# Improving a Modelled Antibody Against a SET Domain Methyltransferase, One Variant at a Time

The target is a SET domain-containing protein-lysine N-methyltransferase from an Acidimicrobiia bacterium; the sequence shown may be one domain of it.

Target sequence: MPPPPTDEIASTTRTYVAPSPYGGRGVFAAEPIAAGEVVEVAPVLVVEADEIEALNGTALRDHWYGWGDDGDAAVGLGHASLYNHAADPSCDYEAHDTIDALVLVARRAIAVDEELTIDYTGGGVNELWFDPR

Starting antibody Fv, heavy chain (HC) and light chain (LC), each numbered sequentially from its own first residue: VH: QVQLVQSGAEVKKPGSSVKVSCKASGGDDSFGNYYISWVRQAPGQGLEWMGGINPSVGIANYAQKFQGRVTITADESTSTAYMELSSLRSEDTAVYYCARGKAGEKDNVWGQGTTVTVSS VL: DIQMTQSPSSVSTSVGDRVTITCRASQDIYNYLAWYQQKPGKAPKLLIYDADTLQSGVPSRFSGSGSGTDFTLTISTLQPEDFATYYCQQMYSLPFTFGGGTKVDIK

Predicted complex (target, then binder):
């Protein structure tokens, strides 16, 4: 049995993680991305509201999103918990319609190697709970 | 060869809502791979982008002018996008187009247009 | 939002003339600009994408140029079927705004 084509794996990854001028690590475009395109569909791990205090006692304190209407949290897998903040972000993010996932969509055209950013305040809708650097 | 076929003309009273459909048919392409925009044109006026949707994930974007009055959705199982405009006024009398395509895409396709007339 | 200023708003001209239509963006949109032709009662038709790339099936008398903020559509030798309204649209950033249009009429 031949192995799966290696291009199948590459075709699913549009972003990469590297050191960021914003501090720490950031998420960067691995290829050009047009406005309106999906950048990433990232599965999340949902953490119920009564478990958030425990979550905040770990390294994940600054790496979760508010989720649903009951005060739950979501930890983004893939690169979703590593995007840095900008007030004029390159990406929007929303919960997926039907699965436990975050969807990141380009607000504008993005060049290869450009850092991808989100607005941690969610434009006043879904906020990240921690202070951006 | 993909085609976008829109629902028929509508006559509406002020204060009501209208929902226009846009069905993709033909071609080999997955409906969810293409951004669908809604564009309107009032009589004698220019083209106005209203909003659009990425059907694969159900994420819609709206021009500020229409925020709060327009809802754009898509159904991958039927290859159909929808635009609903509420609280209609006479100024909403226009032809409403759906179009698919994104930057750099040579396969830009437009629906035939749907005339919406708002009159008392 | 990116404002697209298109000029002139109309031009009266004759078959065989060279027609130049301009579009100016309020910020850098690089080459993310499309040009459309629209005839009465019809949907717009894509002529040019990426500022200067001619869509398949569009006659070579149409050309586009420019980058950044200033863009031009040129019809080198106007034909009878070219009397129409022309629109630019920026495709760089949502919302994808249109210019106000240029009506090309017979003199």

Every structure and every binding outcome described here is computed, not measured, and none should be taken as an experimental result.

## 1. LC L94F/F96W

Both swaps fall in CDR-L3 of the starting antibody, which serves as the first current lead. LC Leu94 forms a backbone-to-backbone hydrogen bond with target Arg107, while the ring of LC Phe96 rests against target Ala35. The variant is far inferior by the score, so the lead stays unchanged. The model doesn't place either new side chain reliably. One possible reason is size: tryptophan is bulkier than phenylalanine and may not fit the space beside Ala35. Because the swaps came together, neither can be blamed alone.

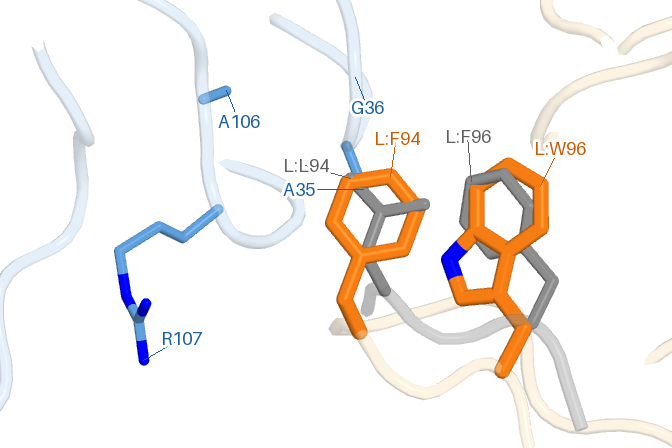
Close-up of LC L94F/F96W, with the old side chains in gray, the new ones in orange and target residues Ala35, Gly36, Ala106 and Arg107 in blue. Here and below, any dashes link polar atoms that lie close in one sampled model; some don't hold up in repeat predictions, and the text doesn't count them.

## 2. HC I59Y/K102N

HC Ile59, in CDR-H2, lies against target Glu94, Val103 and Val105, a strand surface with a greasy middle. HC Lys102, in CDR-H3, contacts target Glu37 and forms a salt bridge with it. Swapping both puts the variant behind in the prediction, and the current lead is kept. The new contacts can't be read with confidence. A likely contributor is the lost charge: asparagine is neutral and cannot replace lysine's salt bridge to Glu37. How much Tyr59 matters is left open.

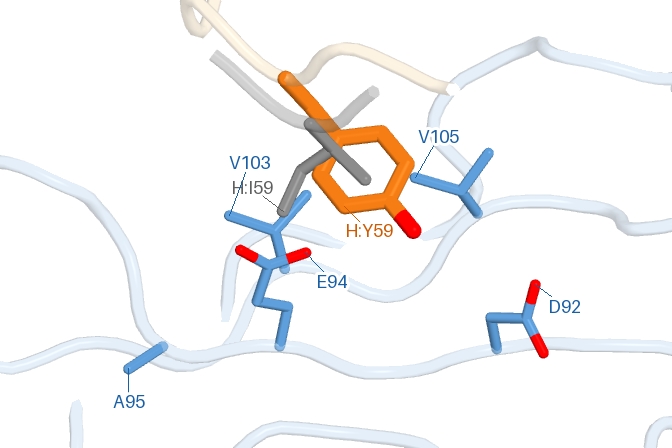
Close-up of HC I59Y, with target residues Asp92, Glu94, Ala95, Val103 and Val105 drawn.

## 3. LC Y32D

This is a single swap in CDR-L1. In the current lead, LC Tyr32 lays its ring against target Ala109, in the loop that also holds Arg107 and Arg108. Predicted affinity falls heavily with aspartate, and the lead carries on with Tyr32. No dependable position emerges for the new side chain. Since nothing else changed, the loss belongs to this position. Aspartate is small and charged, so it probably cannot replace the contact that a large aromatic ring makes with Ala109.

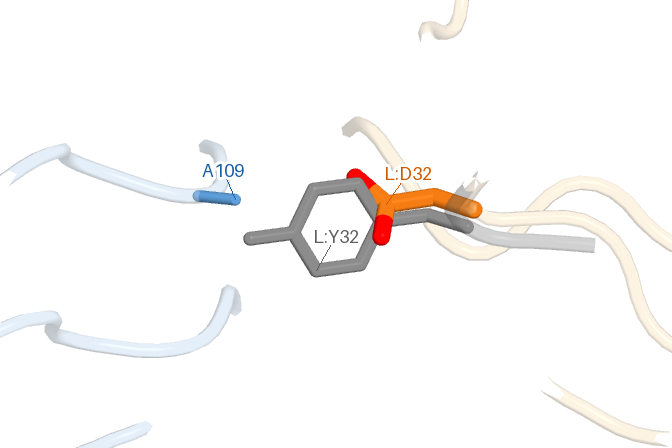
Close-up of LC Y32D, laid onto the earlier design's pose, with target residue Ala109 drawn.

## 4. HC N54L/LC Y92I

Here one swap falls on each chain. The side chain of HC Asn54, in CDR-H2, hydrogen-bonds to the backbone of target Gly36. LC Tyr92, in CDR-L3, packs against target Arg108 and Ala109, and its backbone pairs with that of Ala109. The variant comes out far behind in the prediction and is set aside. Its contacts are too uncertain to interpret. Isoleucine has no aromatic ring to offer Arg108 and Ala109, which may be part of the problem, but Leu54 could share the responsibility.

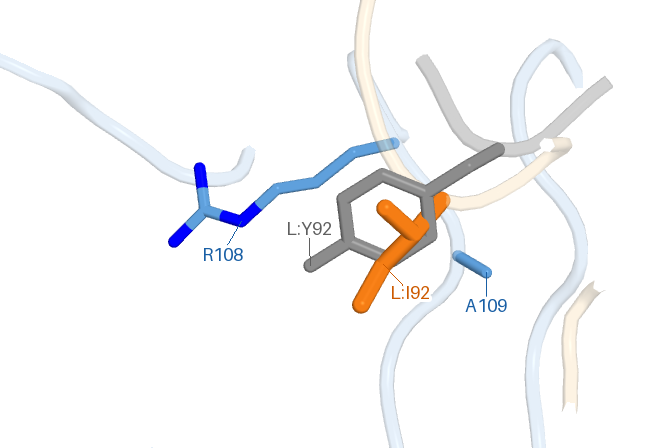
Close-up of LC Y92I, with target residues Arg108 and Ala109 drawn.

## 5. HC A103K/LC Y92I

The same light-chain swap returns with a different partner. HC Ala103, in CDR-H3, makes only marginal contact with target Ala34; LC Tyr92 has the Arg108 and Ala109 contacts just described. By the score, this variant too is far inferior, and the current lead remains the starting antibody. Neither replacement is placed confidently. Loss of the tyrosine ring would fit both results with Ile92, though each included a second swap, so the evidence is suggestive, not conclusive.

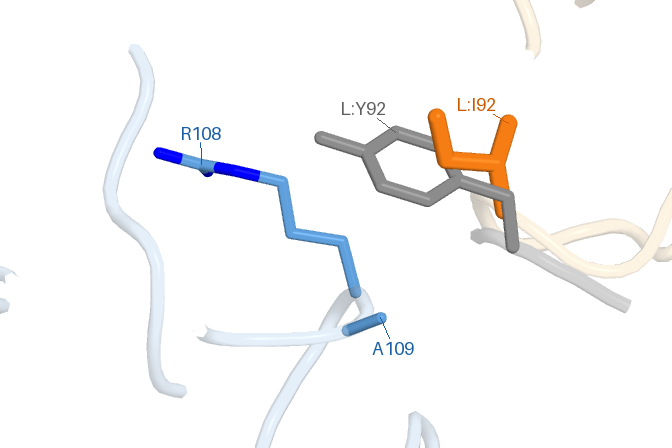
Close-up of LC Y92I, laid onto the earlier design's pose, with target residues Arg108 and Ala109 drawn.

## 6. LC Y32V/Y92F

Two light-chain tyrosines change at once. LC Tyr32 packs on target Ala109, and LC Tyr92 covers Arg108 and Ala109 while also pairing with Ala109 through its backbone. Valine removes a ring; phenylalanine keeps the ring and removes only the hydroxyl. Predicted affinity drops sharply, and both tyrosines stay in the lead. The model gives no trustworthy new contacts. Valine's smaller, non-aromatic side chain probably covers Ala109 less well, in line with the loss seen for Asp32. The share due to Phe92 is unknown.

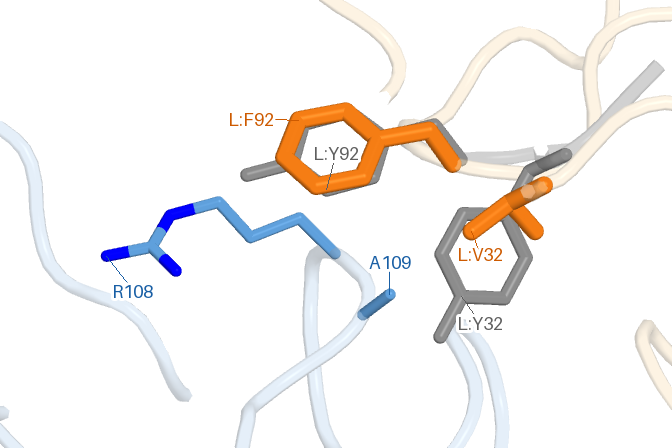
Close-up of LC Y32V/Y92F, with target residues Arg108 and Ala109 drawn.

## 7. LC F96N

LC Phe96 is changed on its own this time. Its ring sits against target Ala35, a small residue in the loop running from Ala34 to Val38. With asparagine there, the variant is far inferior by the score, and the lead keeps Phe96. The new side chain has no reliable placement. As a lone swap, it does tie the loss to this position. Asparagine is smaller and polar, so it likely makes a poorer partner for the nonpolar side chain of Ala35.

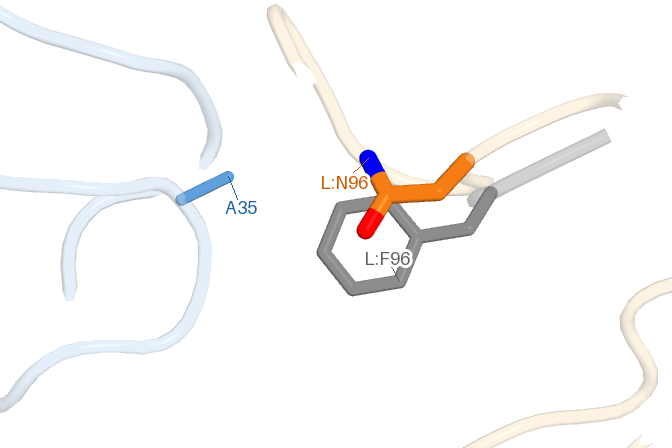
Close-up of LC F96N, with target residue Ala35 drawn.

## 8. HC I59F/A103F

Both swaps put phenylalanine into the heavy chain. HC Ile59 packs on target Glu94, Val103 and Val105, and HC Ala103 only grazes Ala34. The variant is superior by the score and becomes the current lead. Phe59 keeps all three earlier contacts and adds Asp92 and Tyr93; Phe103 now packs on Gly36 and Glu37. The larger aromatic side chains probably cover more of the target's surface. The result belongs to the pair, since neither was tried alone.

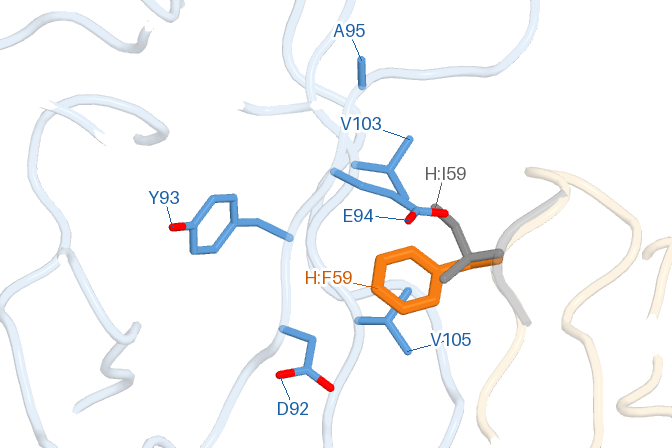
Close-up of HC I59F, with target residues Asp92, Tyr93, Glu94, Ala95, Val103 and Val105 drawn.

## 9. HC G58D/F59K

These neighbours are both in CDR-H2. HC Gly58 lies at the edge of contact with target Glu94 and Asp97, while HC Phe59 spreads over Asp92, Tyr93, Glu94, Val103 and Val105. Introducing aspartate and lysine sends predicted affinity down by a wide margin, so the lead retains Gly58 and Phe59. The resulting contacts are not resolved with confidence. Asp58 would bring a negative charge near two acidic target residues, and repulsion is a plausible cause. The loss of Phe59 may matter as well.

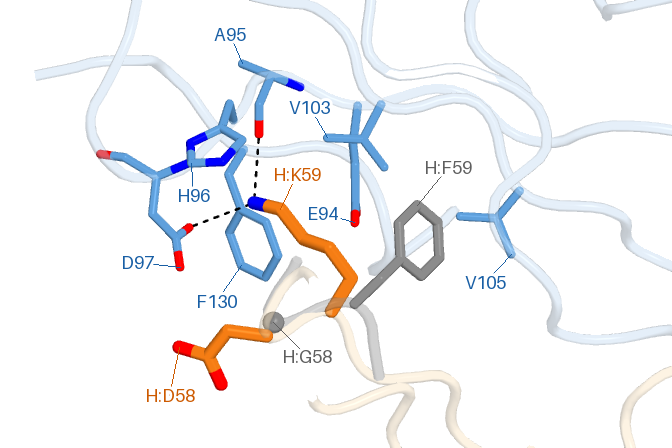
Close-up of HC G58D/F59K, with target residues Glu94, Ala95, His96, Asp97, Val103, Val105 and Phe130 drawn.

## 10. HC N54T/G58S

Two small polar residues enter CDR-H2. The side chain of HC Asn54 hydrogen-bonds to the backbone of target Gly36; HC Gly58 touches Glu94 and Asp97 only slightly. This variant comes out ahead in the prediction and takes over as the current lead. Thr54 preserves the hydrogen bond to Gly36, and Ser58 stays marginal, now near Asp97 alone. These contacts hardly change, so they don't explain the gain; they show only that both residues are compatible with the site.

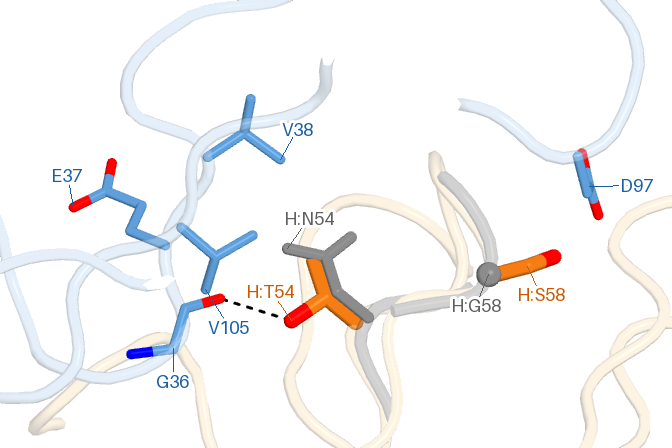
Close-up of HC N54T/G58S, with target residues Gly36, Glu37, Val38, Asp97 and Val105 drawn.

## 11. HC K106G

HC Lys106 is in CDR-H3 but has no steady contact with the target. Replacing it with glycine strips away a long, charged side chain. Predicted affinity rises, and Gly106 is carried forward in the new current lead. Glycine makes no steady target contact either. Elsewhere, HC Asn61 gains a hydrogen bond to target Asp92, which may contribute. Why a swap at position 106 should bring that about isn't clear from the contacts.

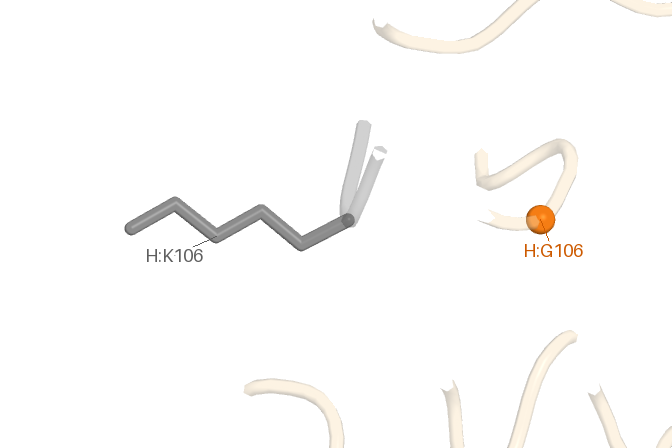
Close-up of HC K106G, with the old binder laid onto the new pose and no target residue near enough to be drawn.

## 12. LC Y92T/F96W

Two CDR-L3 positions are revisited in the improved background. LC Tyr92 still packs on target Arg108 and Ala109 and pairs with Ala109 through its backbone; LC Phe96 still sits on Ala35. The variant lands far behind in the prediction, and the lead is unchanged. Neither new residue is positioned reliably. Threonine is much smaller than tyrosine and lacks its ring, so it probably leaves Arg108 and Ala109 less covered. Trp96 may add to the loss, and the pair cannot separate them.

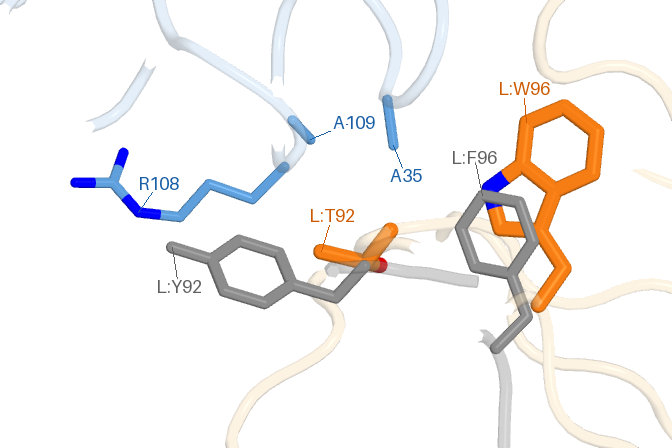
Close-up of LC Y92T/F96W, with target residues Ala35, Arg108 and Ala109 drawn.

## 13. HC T54I/F103P

HC Thr54 holds the side-chain hydrogen bond to the backbone of target Gly36, and HC Phe103 packs on Gly36 and Glu37. With isoleucine and proline in their places, the variant is level with the current lead by the score and does not replace it. Ile54 gives up the hydrogen bond but packs on Val38 and Val105. Pro103 touches only Glu37, and HC Asn61 loses its bond to Asp92. New greasy contacts may roughly offset the polar ones lost.

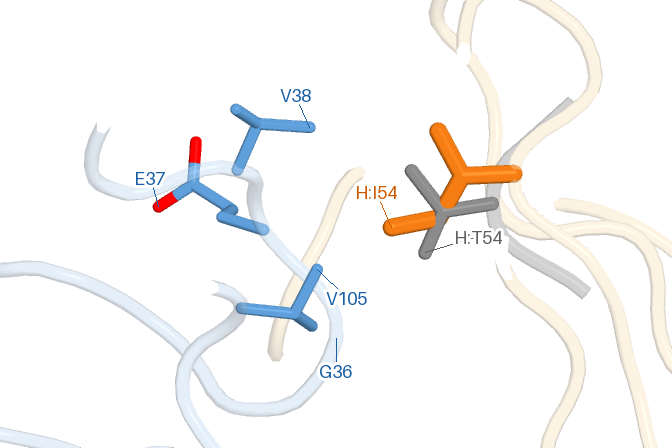
Close-up of HC T54I, with target residues Gly36, Glu37, Val38 and Val105 drawn.

## 14. HC A60L/LC L94F

HC Ala60, in CDR-H2, just reaches target Glu94. LC Leu94 packs on Arg107 and shares a backbone-to-backbone hydrogen bond with it. Making both side chains larger leaves the variant far inferior by the score, and the current lead stands. The model offers no contacts worth reading for either. Leucine's added nonpolar bulk beside charged Glu94 may be unwelcome, but Phe94 changed at the same time.

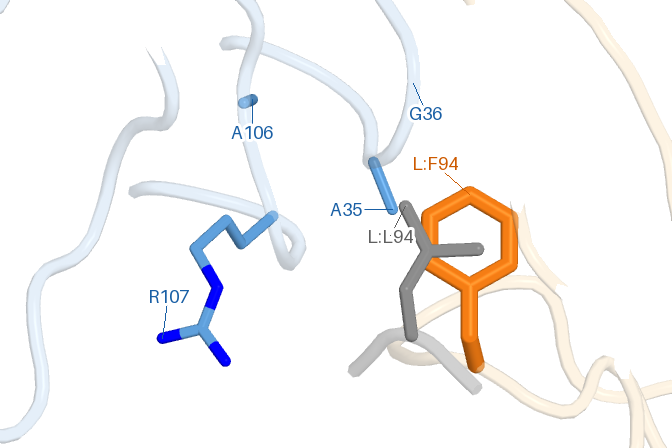
Close-up of LC L94F, with target residues Ala35, Gly36, Ala106 and Arg107 drawn.

## 15. HC F103Y/LC L94F

LC L94F appears again, now beside a mild heavy-chain swap. HC Phe103 packs on target Gly36 and Glu37; LC Leu94 packs on Arg107 and pairs with its backbone. Predicted affinity barely moves, so the lead is retained. Tyr103 keeps both contacts. Phe94 keeps its backbone bond and extends over Ala35, Gly36 and Arg107. That extra contact brings no visible gain, for reasons the model doesn't show. Still, Phe94 is evidently tolerable in this setting.

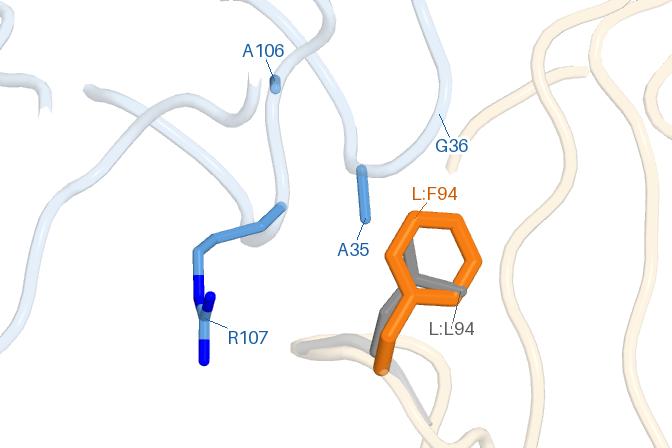
Close-up of LC L94F, with target residues Ala35, Gly36, Ala106 and Arg107 drawn.

## 16. HC Y35Q/S56W

HC Tyr35, in CDR-H1, packs on target Gly36, while HC Ser56, in CDR-H2, makes slight contact with Val38. The variant with glutamine and tryptophan scores about the same as the current lead, which is kept. Gln35 has only a faint contact with Ala35. Trp56 packs on Pro2, Val38 and Val41, while the HC Asn61 bond to Asp92 disappears. The large ring's new contacts may compensate for those lost.

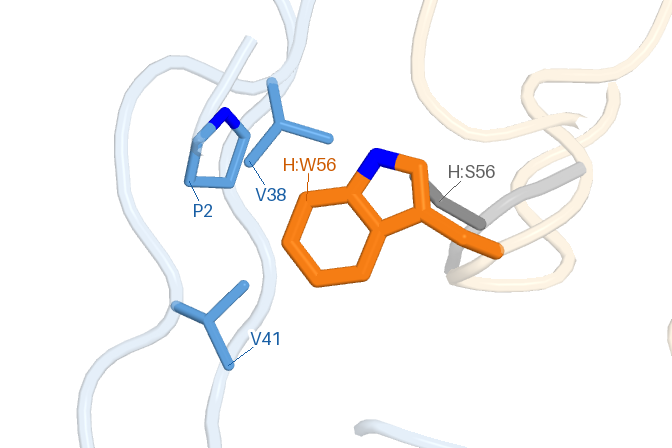
Close-up of HC S56W, with target residues Pro2, Val38 and Val41 drawn.

## The final design

The overall best is the lead from variant 11, carrying HC N54T, G58S, I59F, A103F and K106G. It is predicted to be far superior to the starting antibody, with a confidently modelled interface.

Final antibody Fv: VH: QVQLVQSGAEVKKPGSSVKVSCKASGGDDSFGNYYISWVRQAPGQGLEWMGGITPSVSFANYAQKFQGRVTITADESTSTAYMELSSLRSEDTAVYYCARGKFGEGDNVWGQGTTVTVSS VL: DIQMTQSPSSVSTSVGDRVTITCRASQDIYNYLAWYQQKPGKAPKLLIYDADTLQSGVPSRFSGSGSGTDFTLTISTLQPEDFATYYCQQMYSLPFTFGGGTKVDIK

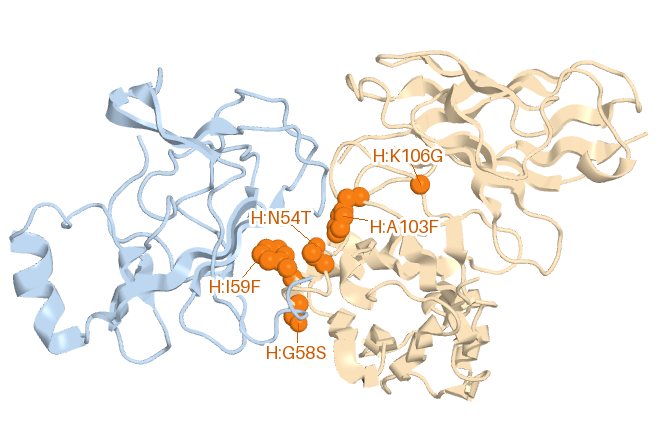
The whole final complex, with the target in pale blue, the binder in pale orange and the side chains that differ from the start as orange spheres.

## What this target wants from a binder

The predictions favor keeping aromatic side chains on the light chain. LC Tyr32 covers target Ala109, and LC Phe96 covers Ala35; single swaps to Asp32 and Asn96 each cost a great deal. Trp96 also fared badly, though always with a partner. LC Tyr92 looks equally important beside Arg108 and Ala109: isoleucine, phenylalanine and threonine all accompanied large losses, but never alone. LC position 94 is more forgiving, since phenylalanine was tolerated in one pairing.

On the heavy chain, a broad aromatic residue at position 59 suits the Val103 and Val105 surface. Phenylalanine did well alongside Phe103, whereas tyrosine and lysine lost ground in other pairs. Position 103 accepts phenylalanine, tyrosine or proline near Glu37. Position 54 can hydrogen-bond to Gly36 through asparagine or threonine, though isoleucine held level in one pairing. Lys102 is worth keeping for its salt bridge to Glu37.

Near Asp97, a small polar residue such as HC Ser58, which hydrogen-bonds to it in the final model, seems a better choice than another acid. Position 106 needs no long charged side chain. Above all, the predictions favor leaving the light-chain aromatics alone and looking for gains on the heavy chain.